Q: What is the target?

A: It is subunit IIA of a PTS sugar transporter from Bifidobacterium. The site spans helices, strands and loops, mixing hydrophobic and charged side chains.

Q: Here is the target: MRAITEWDPDLGMTPVDVFGFFDWATDRLRGMGLVRDPDRLREQLMAREAAGSTLVDTDLANPHAQTSEVRGCLLFYTKLRDPIQRWDGRHDVDRILITLLPEEPEGEDMARLRMLYRHMADEVFMKVLQAGTDRDVQQILLTEGK

And the starting 74-residue minibinder: MKKLTKKELKEVVKKFAKENNPSGKDEEGLKFLLNLLSKDDDAIVSEKSLTIFLQAFEFVYGPKALKYFFEEYN

A model of the two together, with the target as the first chain:
């Protein structure tokens, strides 16, 4: 499982909406060689969000997908200087954890993903994701990625 | 949405697993989900805990898990 953090990236637009964020994020991941078809992945993430918001406590979004566009489990965390406006139609969000699972995950990828969600059930871990510094977020996600 | 106890949410997950995974192929997934809720069965599941749980439930069983949950307790 691989974990990536982006802190205050330049998305090339302001304000950024959910579509624009996913467009940037999937293209960024394609540029790293981690996503095959960024447009298809964006469509999958948009469809998942439309079926029910992935917001946690109104200050962290956890968009996710099981997709053939990745080869292994992937965590992509972004902290934005300027929030995404109206993520769920109501709340602005500046922290987004994208969680991606391949269509045919290996047992180790599933075990790591389960460990992530066990940690997300812990208040201290979630506080770091929701409000932590760049170094603290990088440190806890590096542990999940290995 | 009405508040749920941990016991009630565990029962939703157990019922879903029986009806939608009769072979028992994902025993580790079911055990993992039940353990996320801890042992205090009478406690109310907070909205934060429910959100995290439902995302984990979806990862173990796919989007049909969410559809099942909302049909049972919506």
């Amino acid at each position: 499982m691989r974990a990536i953090t982006e802190w205050d990236p330049d998305l090339g637009m302001t304000p950024v909406d959910v579509f624009g964020f996913f467009d940037w994020a999937t293209d960024r991941l394609r540029g790293m060689g981690l996503v095959r078809d960024p447009d298809r992945l964006r469509e999958q993430l948009m469809a998942r969000e439309a079926a029910g918001s992935t917001l946690v406590d109104t200050d962290l979004a956890n968009p996710h997908a099981q997709t053939s566009e990745v080869r292994g489990c992937l965590l992509f965390y972004t902290k934005l200087r300027d929030p995404i406006q109206r993520w769920d139609g109501r709340h602005d969000v500046d922290r987004i954890l994208i969680t991606l699972l391949p269509e045919e995950p290996e047992g180790e990828d599933m075990a790591r993903l389960r460990m992530l969600y066990r940690h997300m059930a812990d208040e201290v871990f979630m506080k770091v994701l929701q409000a932590g510094t760049d170094r603290d977020v990088q440190q806890i996600l590096l542990t999940e990625g290995k | 949405m009405k508040k749920l106890t941990k016991k009630e949410l565990k029962e939703v997950v157990k019922k879903f697993a029986k009806e939608n995974n009769p072979s028992g192929k994902d025993e580790e997934g079911l055990k993992f989900l039940l353990n996320l809720l801890s042992k205090d069965d009478d406690a109310i599941v907070s909205e934060k805990s429910l959100t995290i749980f439902l995302q984990a439930f979806e990862f173990v069983y796919g989007p049909k898990a969410l559809k099942y949950f909302f049909e049972e307790y919506n």

How do they meet?

A: All structures and binding changes here are computed, not measured. The binder's second helix sets Phe32 and Leu36 against target Arg114 and Arg118. Its third helix supplies Lys48, Ile52, Gln55, Ala56, Glu58 and Phe59. Each design edits the baseline, the best design so far.

Q: If D26Q/F32Y were the only difference, would binding remain the same?

A: No, predicted binding drops sharply, with no reliable pose. Binder Asp26 has no steady contact to lose, so Tyr32's added hydroxyl near target Arg114 is the likelier cause, though unproven.

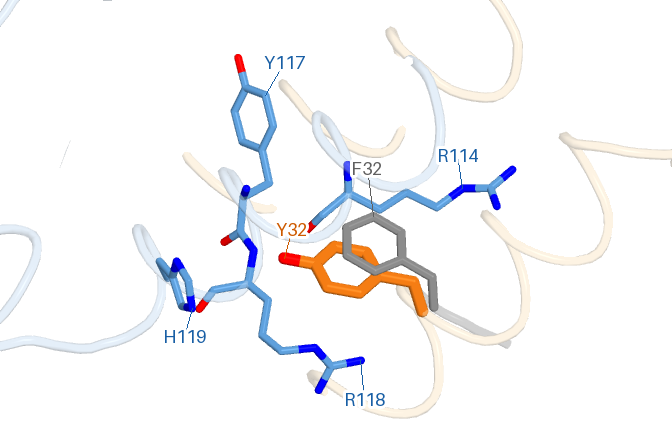
F32Y overlaid on the earlier pose, old side chain gray and new orange, with target Arg114, Tyr117 and Arg118 blue. In every panel, a dashed line is a polar contact in that particular model; a bond that most other predictions lack is treated as absent in the text.

Q: Would F32A/K39G count as affinity-maturing?

A: No, modelled affinity erodes severely, and placement is uncertain. Alanine removes the ring lying against target Arg114, while glycine may loosen a binder loop.

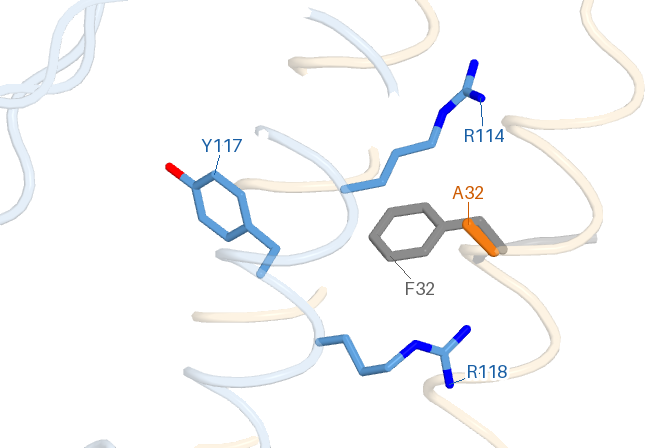
F32A overlaid on the earlier pose, near target Arg114, Tyr117 and Arg118.

Q: Rate G29N/F59L: helps, hurts, or neutral?

A: It helps predicted binding and becomes the baseline. Binder Asn29 hydrogen-bonds to target Arg114, which glycine only grazed. The smaller Leu59 keeps target Leu101, Leu113 and Tyr117 but releases His64 and Thr99. Either edit could be responsible.

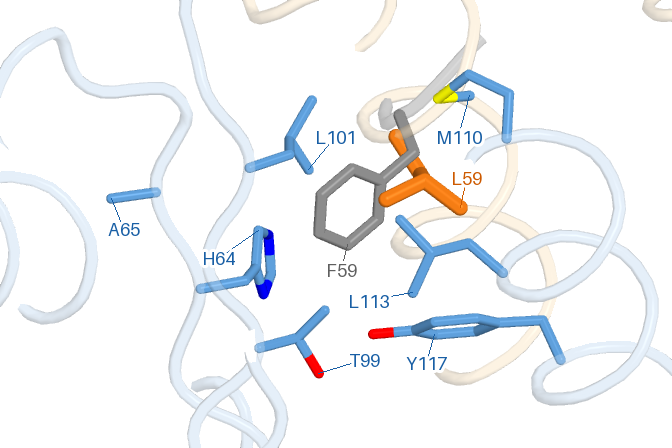
F59L among target His64, Thr99, Leu101, Leu113 and Tyr117.

Q: Does E28F/Q55A show enhanced affinity over the baseline?

A: No, computed affinity is diminished. Binder position 28 loses its salt bridge to target Arg114. Ala55 touches target Tyr117 but forfeits Asn62, His64 and a hydrogen bond to Thr54's backbone. Both losses may matter.

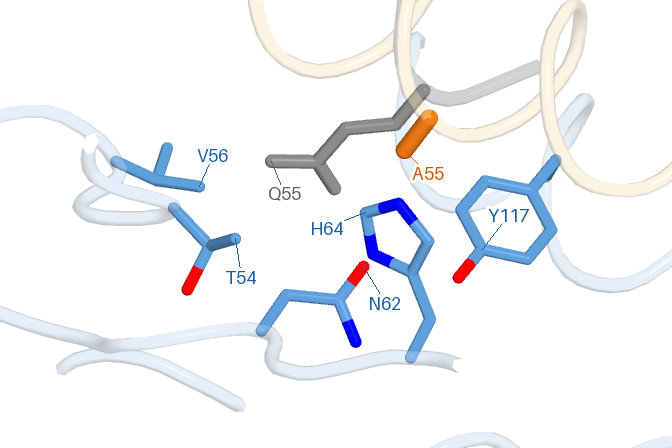
Q55A beside target Thr54, Asn62, His64 and Tyr117.

Q: With only K48L/L59I changed, would binding stay the same?

A: No, it is predicted to decrease. Binder Leu48 still touches target Asp57 but cannot form lysine's salt bridge, a possible cost. Ile59 trades target Leu113 for His64 and Thr99.

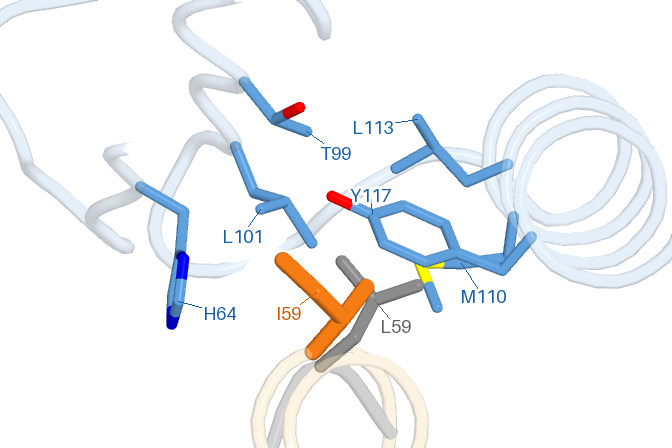
L59I among target His64, Thr99, Leu101 and Leu113.

Q: Would I52V/V60L mature affinity?

A: No, it erodes predicted affinity. The binder's shorter Val52 keeps target Met120 but loses Val56 and Met126, suggesting an underfilled hydrophobic patch. Leu60 meets target Arg114, as valine does.

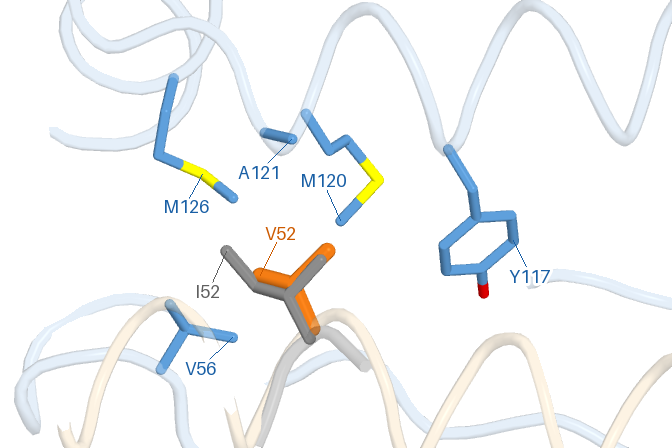
I52V near target Val56, Met120 and Met126.

Q: Does E28G/L59P help, hurt, or do neither?

A: It hurts badly in the model, leaving no dependable pose. Glycine cannot salt-bridge to target Arg114, and proline probably distorts the binder helix facing target Leu101 and Tyr117.

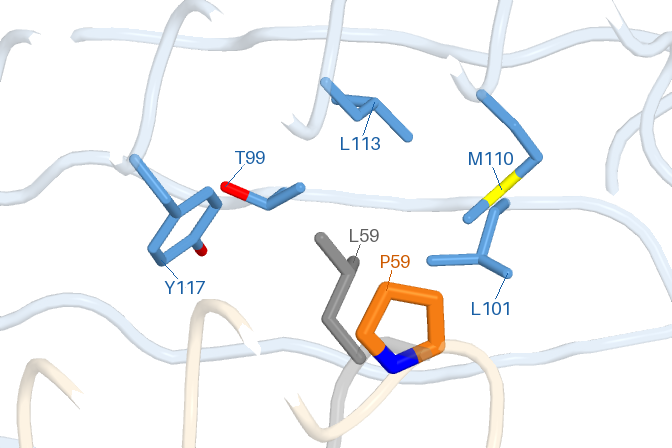
L59P overlaid on the earlier pose, near target Leu101, Leu113 and Tyr117.

Q: Is affinity enhanced with K48Y/T51N/Q55I?

A: Yes, predicted affinity is enhanced, and all three edits carry forward. Binder Tyr48 exchanges the salt bridge to target Asp57 for contacts with Ala121, Glu123 and Met126 and a hydrogen bond to Met120's backbone. Ile55 loses the bond to target Thr54 but reaches Tyr117, while Asn51 makes only glancing contact. Broader packing may explain the joint gain.

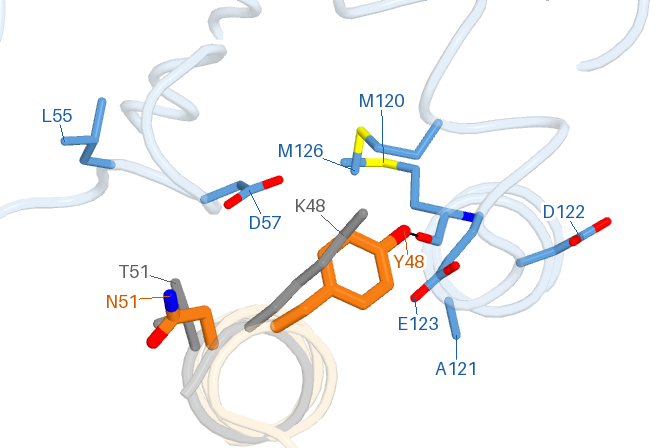
K48Y/T51N near target Asp57, Met120, Glu123 and Met126.

Q: Would E28A/F32P leave binding unchanged?

A: No, expected binding falls steeply, and no clear pose emerges. Binder Glu28 only brushes target Arg114, so suspicion falls on proline, which removes the ring against target Arg114 and Tyr117 and may kink the helix.

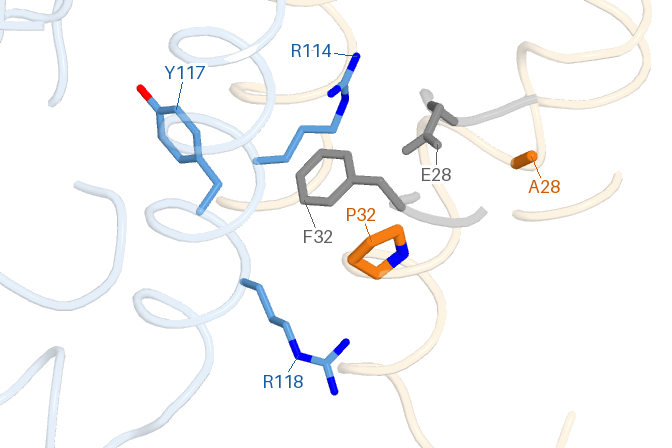
E28A/F32P beside target Arg114, Tyr117 and Arg118.

Q: Is N51M/E58Q an affinity-maturing change?

A: No, modelled affinity erodes greatly, without a trustworthy pose. Binder Asn51 is peripheral, but Glu58 salt-bridges to target Arg48 and hydrogen-bonds to His64. Losing its charge is a plausible cause.

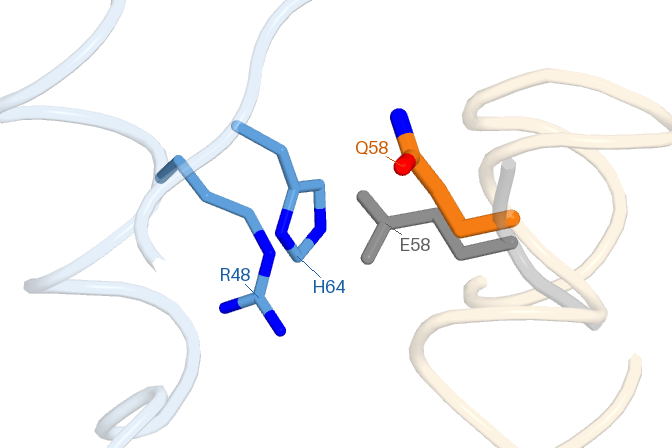
E58Q beside target Arg48 and His64.

Q: How does E28D/F32L/E58R rate?

A: It hurts predicted binding severely, and the pose is unresolved. Binder Arg58 would bring positive charge toward target Arg48, though the two smaller side chains near target Arg114 may also contribute.

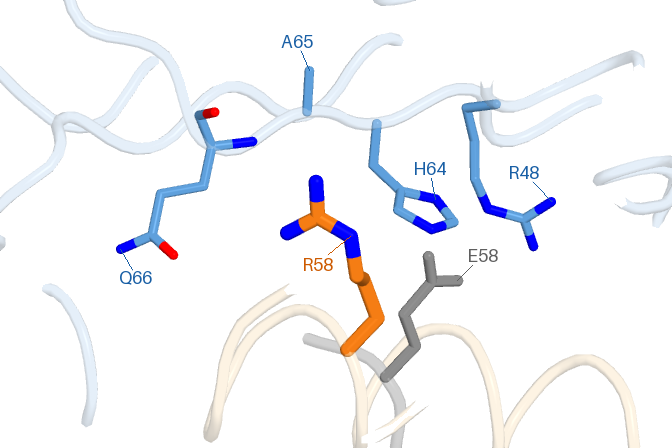
E58R beside target Arg48 and His64.

Q: Does N29D/I55Y/A56F enhance affinity?

A: No, computed affinity is much diminished. Binder Asp29 gains a salt bridge to target Arg114, and both new rings touch target Tyr117. But the pose shifts, perhaps from crowding: binder Leu36 leaves target Arg118, and binder Tyr48 loses its hydrogen bond.

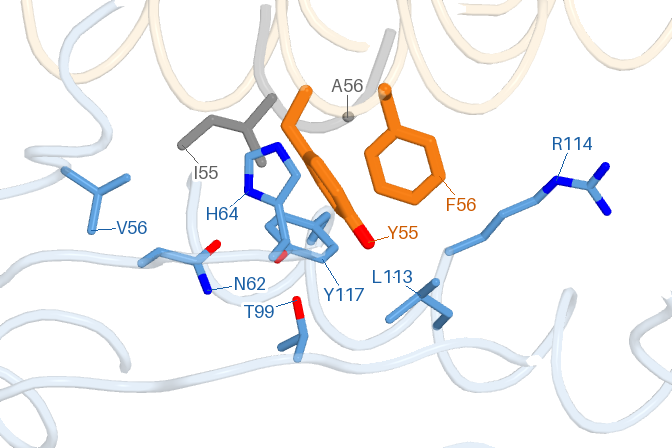
I55Y/A56F near target His64, Arg114 and Tyr117.

Q: If Y48V/I55L were the only difference, would binding hold steady?

A: No, the model has it decreasing. Binder Val48 reaches only target Asp57, giving up tyrosine's broad packing and hydrogen bond, and Leu55 loses target His64. New contacts from binder Asn51 apparently cannot compensate.

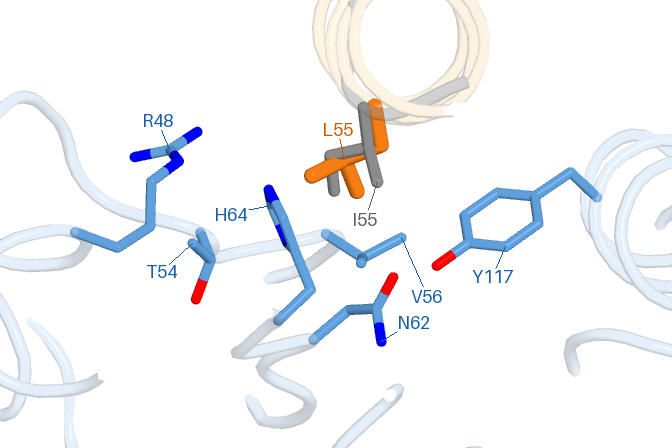
I55L beside target Asn62, His64 and Tyr117.

Q: Would L36I/Y48L/E58N be considered affinity-maturing?

A: No, predicted affinity erodes heavily, with no credible placement. The edits alter the contact with target Arg118, remove the binder's tyrosine ring and neutralize the partner of target Arg48. Their effects cannot be separated.

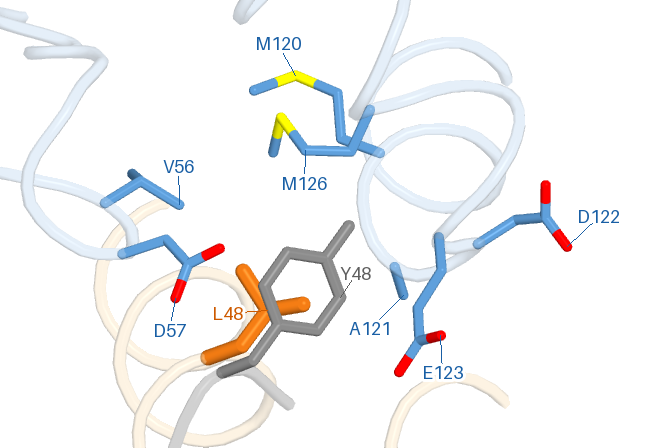
Y48L near target Val56, Met120, Glu123 and Met126.

Q: Rate F32L/L59M: helpful, harmful, or neutral?

A: Very harmful, by prediction. Binder Leu32 trades target Tyr117 for Arg118, while Met59 adds target Leu101 and Leu113. These contacts do not explain so large a drop.

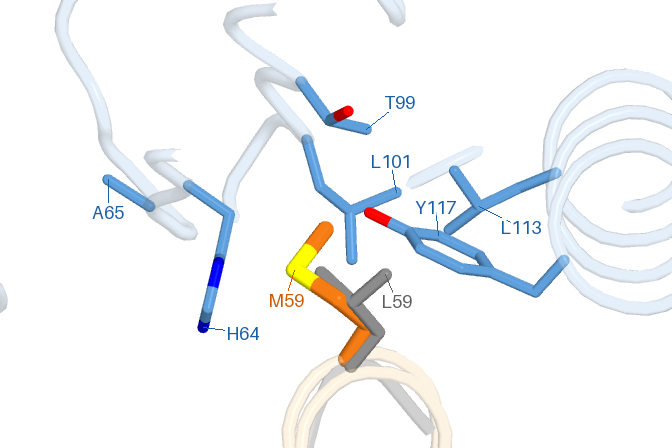
L59M among target His64, Leu101, Leu113 and Tyr117.

Q: Does I52V/E58D improve on the baseline's affinity?

A: No, modelled affinity is greatly diminished. Binder Asp58 preserves the salt bridge and hydrogen bond, whereas Val52 loses target Val56, Met120 and Met126. That points toward valine without clearing the shorter acid.

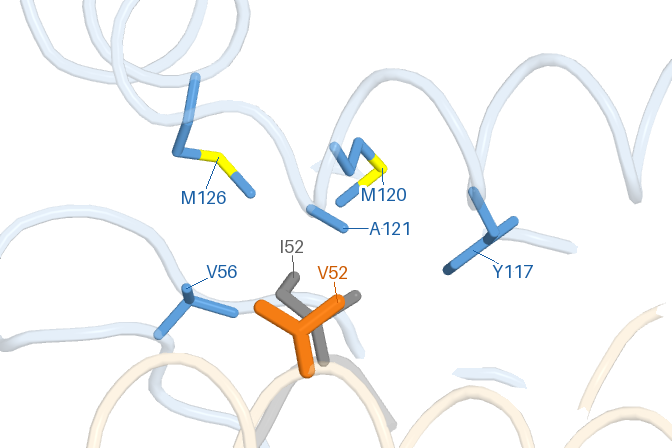
I52V near target Val56, Met120, Ala121 and Met126.

Q: Would binding be the same with E58F/V60Y?

A: No, it is expected to fall sharply, and the pose is uncertain. Binder Phe58 cannot salt-bridge to target Arg48, and Tyr60 adds bulk where valine just skims target Met110.

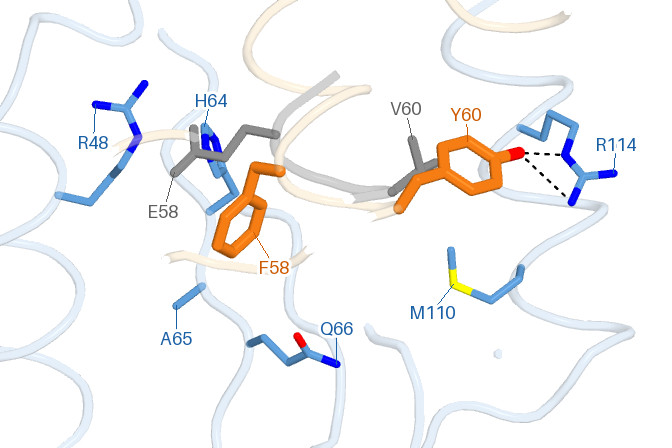
E58F/V60Y near target Arg48, His64, Met110 and Arg114.

Q: Does K25E/I52F mature affinity?

A: Yes, predicted affinity rises greatly, making this the baseline. Binder Phe52 keeps target Val56, Met120, Ala121 and Met126 and adds Tyr117. Binder Tyr48 loses its hydrogen bond and moves toward target Leu55 and Asp57, while binder Glu47 salt-bridges to target Arg90. Loop position 25 has no steady contact either way, so fuller hydrophobic packing is the likelier explanation.

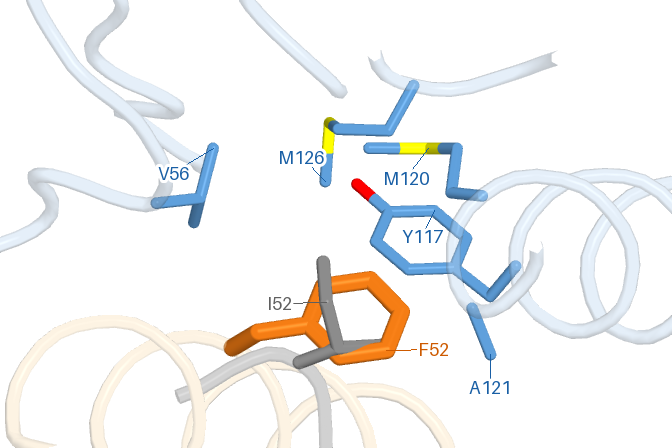
I52F among target Val56, Tyr117, Met120, Ala121 and Met126.

Q: Rate K31E/F32L: helps, hurts, or neutral?

A: Neutral in the prediction, so the baseline stands. Binder Leu32 loses target Tyr117 but retains Arg114 and Arg118, and Glu31 grazes the latter. Leucine seems tolerable in this setting.

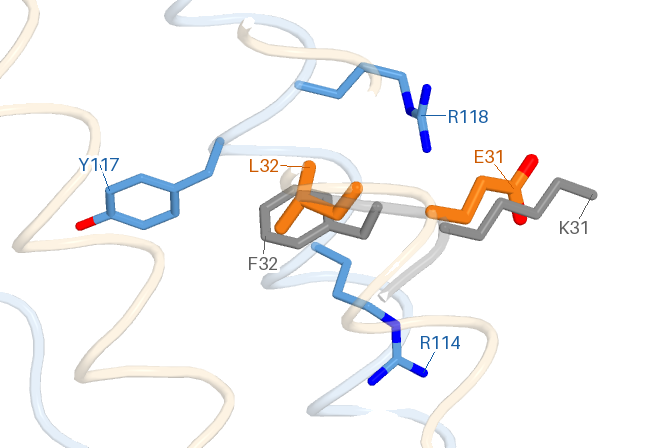
K31E/F32L beside target Arg114, Tyr117 and Arg118.

Q: Which design is best overall?

A: The one carrying K25E/G29N/K48Y/T51N/I52F/Q55I/F59L, with a confidently modelled interface and far better predicted binding than the start.

Its sequence: MKKLTKKELKEVVKKFAKENNPSGEDEENLKFLLNLLSKDDDAIVSEYSLNFFLIAFELVYGPKALKYFFEEYN

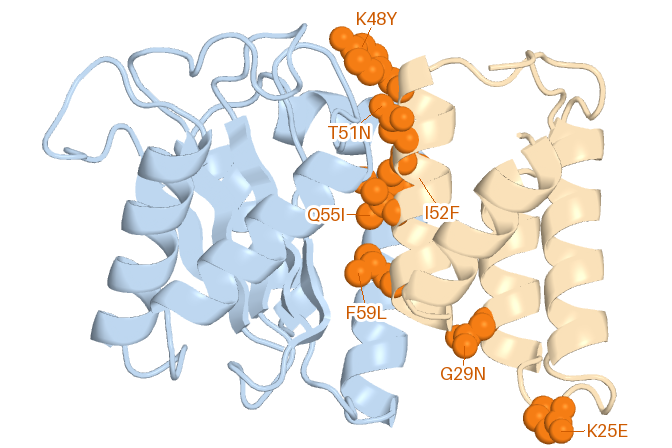
The final complex, target pale blue and binder pale orange, with changed side chains as orange spheres.

Q: What does this target want from a binder?

A: The predictions favor a hydrophobic face on the third helix, edged with polar partners. Binder position 52 suits a large side chain, phenylalanine, against target Val56, Tyr117, Met120 and Met126. Around it, the best design has Tyr48 along the target's Leu55 to Thr58 loop, Ile55 against target Asn62 and His64, and Leu59 against target Leu101 and Tyr117. Binder Glu58 and Glu47 pair with target Arg48 and Arg90, respectively.

On the binder's second helix, Asn29 hydrogen-bonds to target Arg114, while Phe32 and Leu36 offer nonpolar surface to target Arg114 and Arg118.

Because the edits come in groups, single-position lessons are inferences. Still, the predictions disfavor replacing binder Glu58, shrinking position 52, putting leucine or valine at 48, placing rings at both 55 and 56, and introducing proline into either contact helix.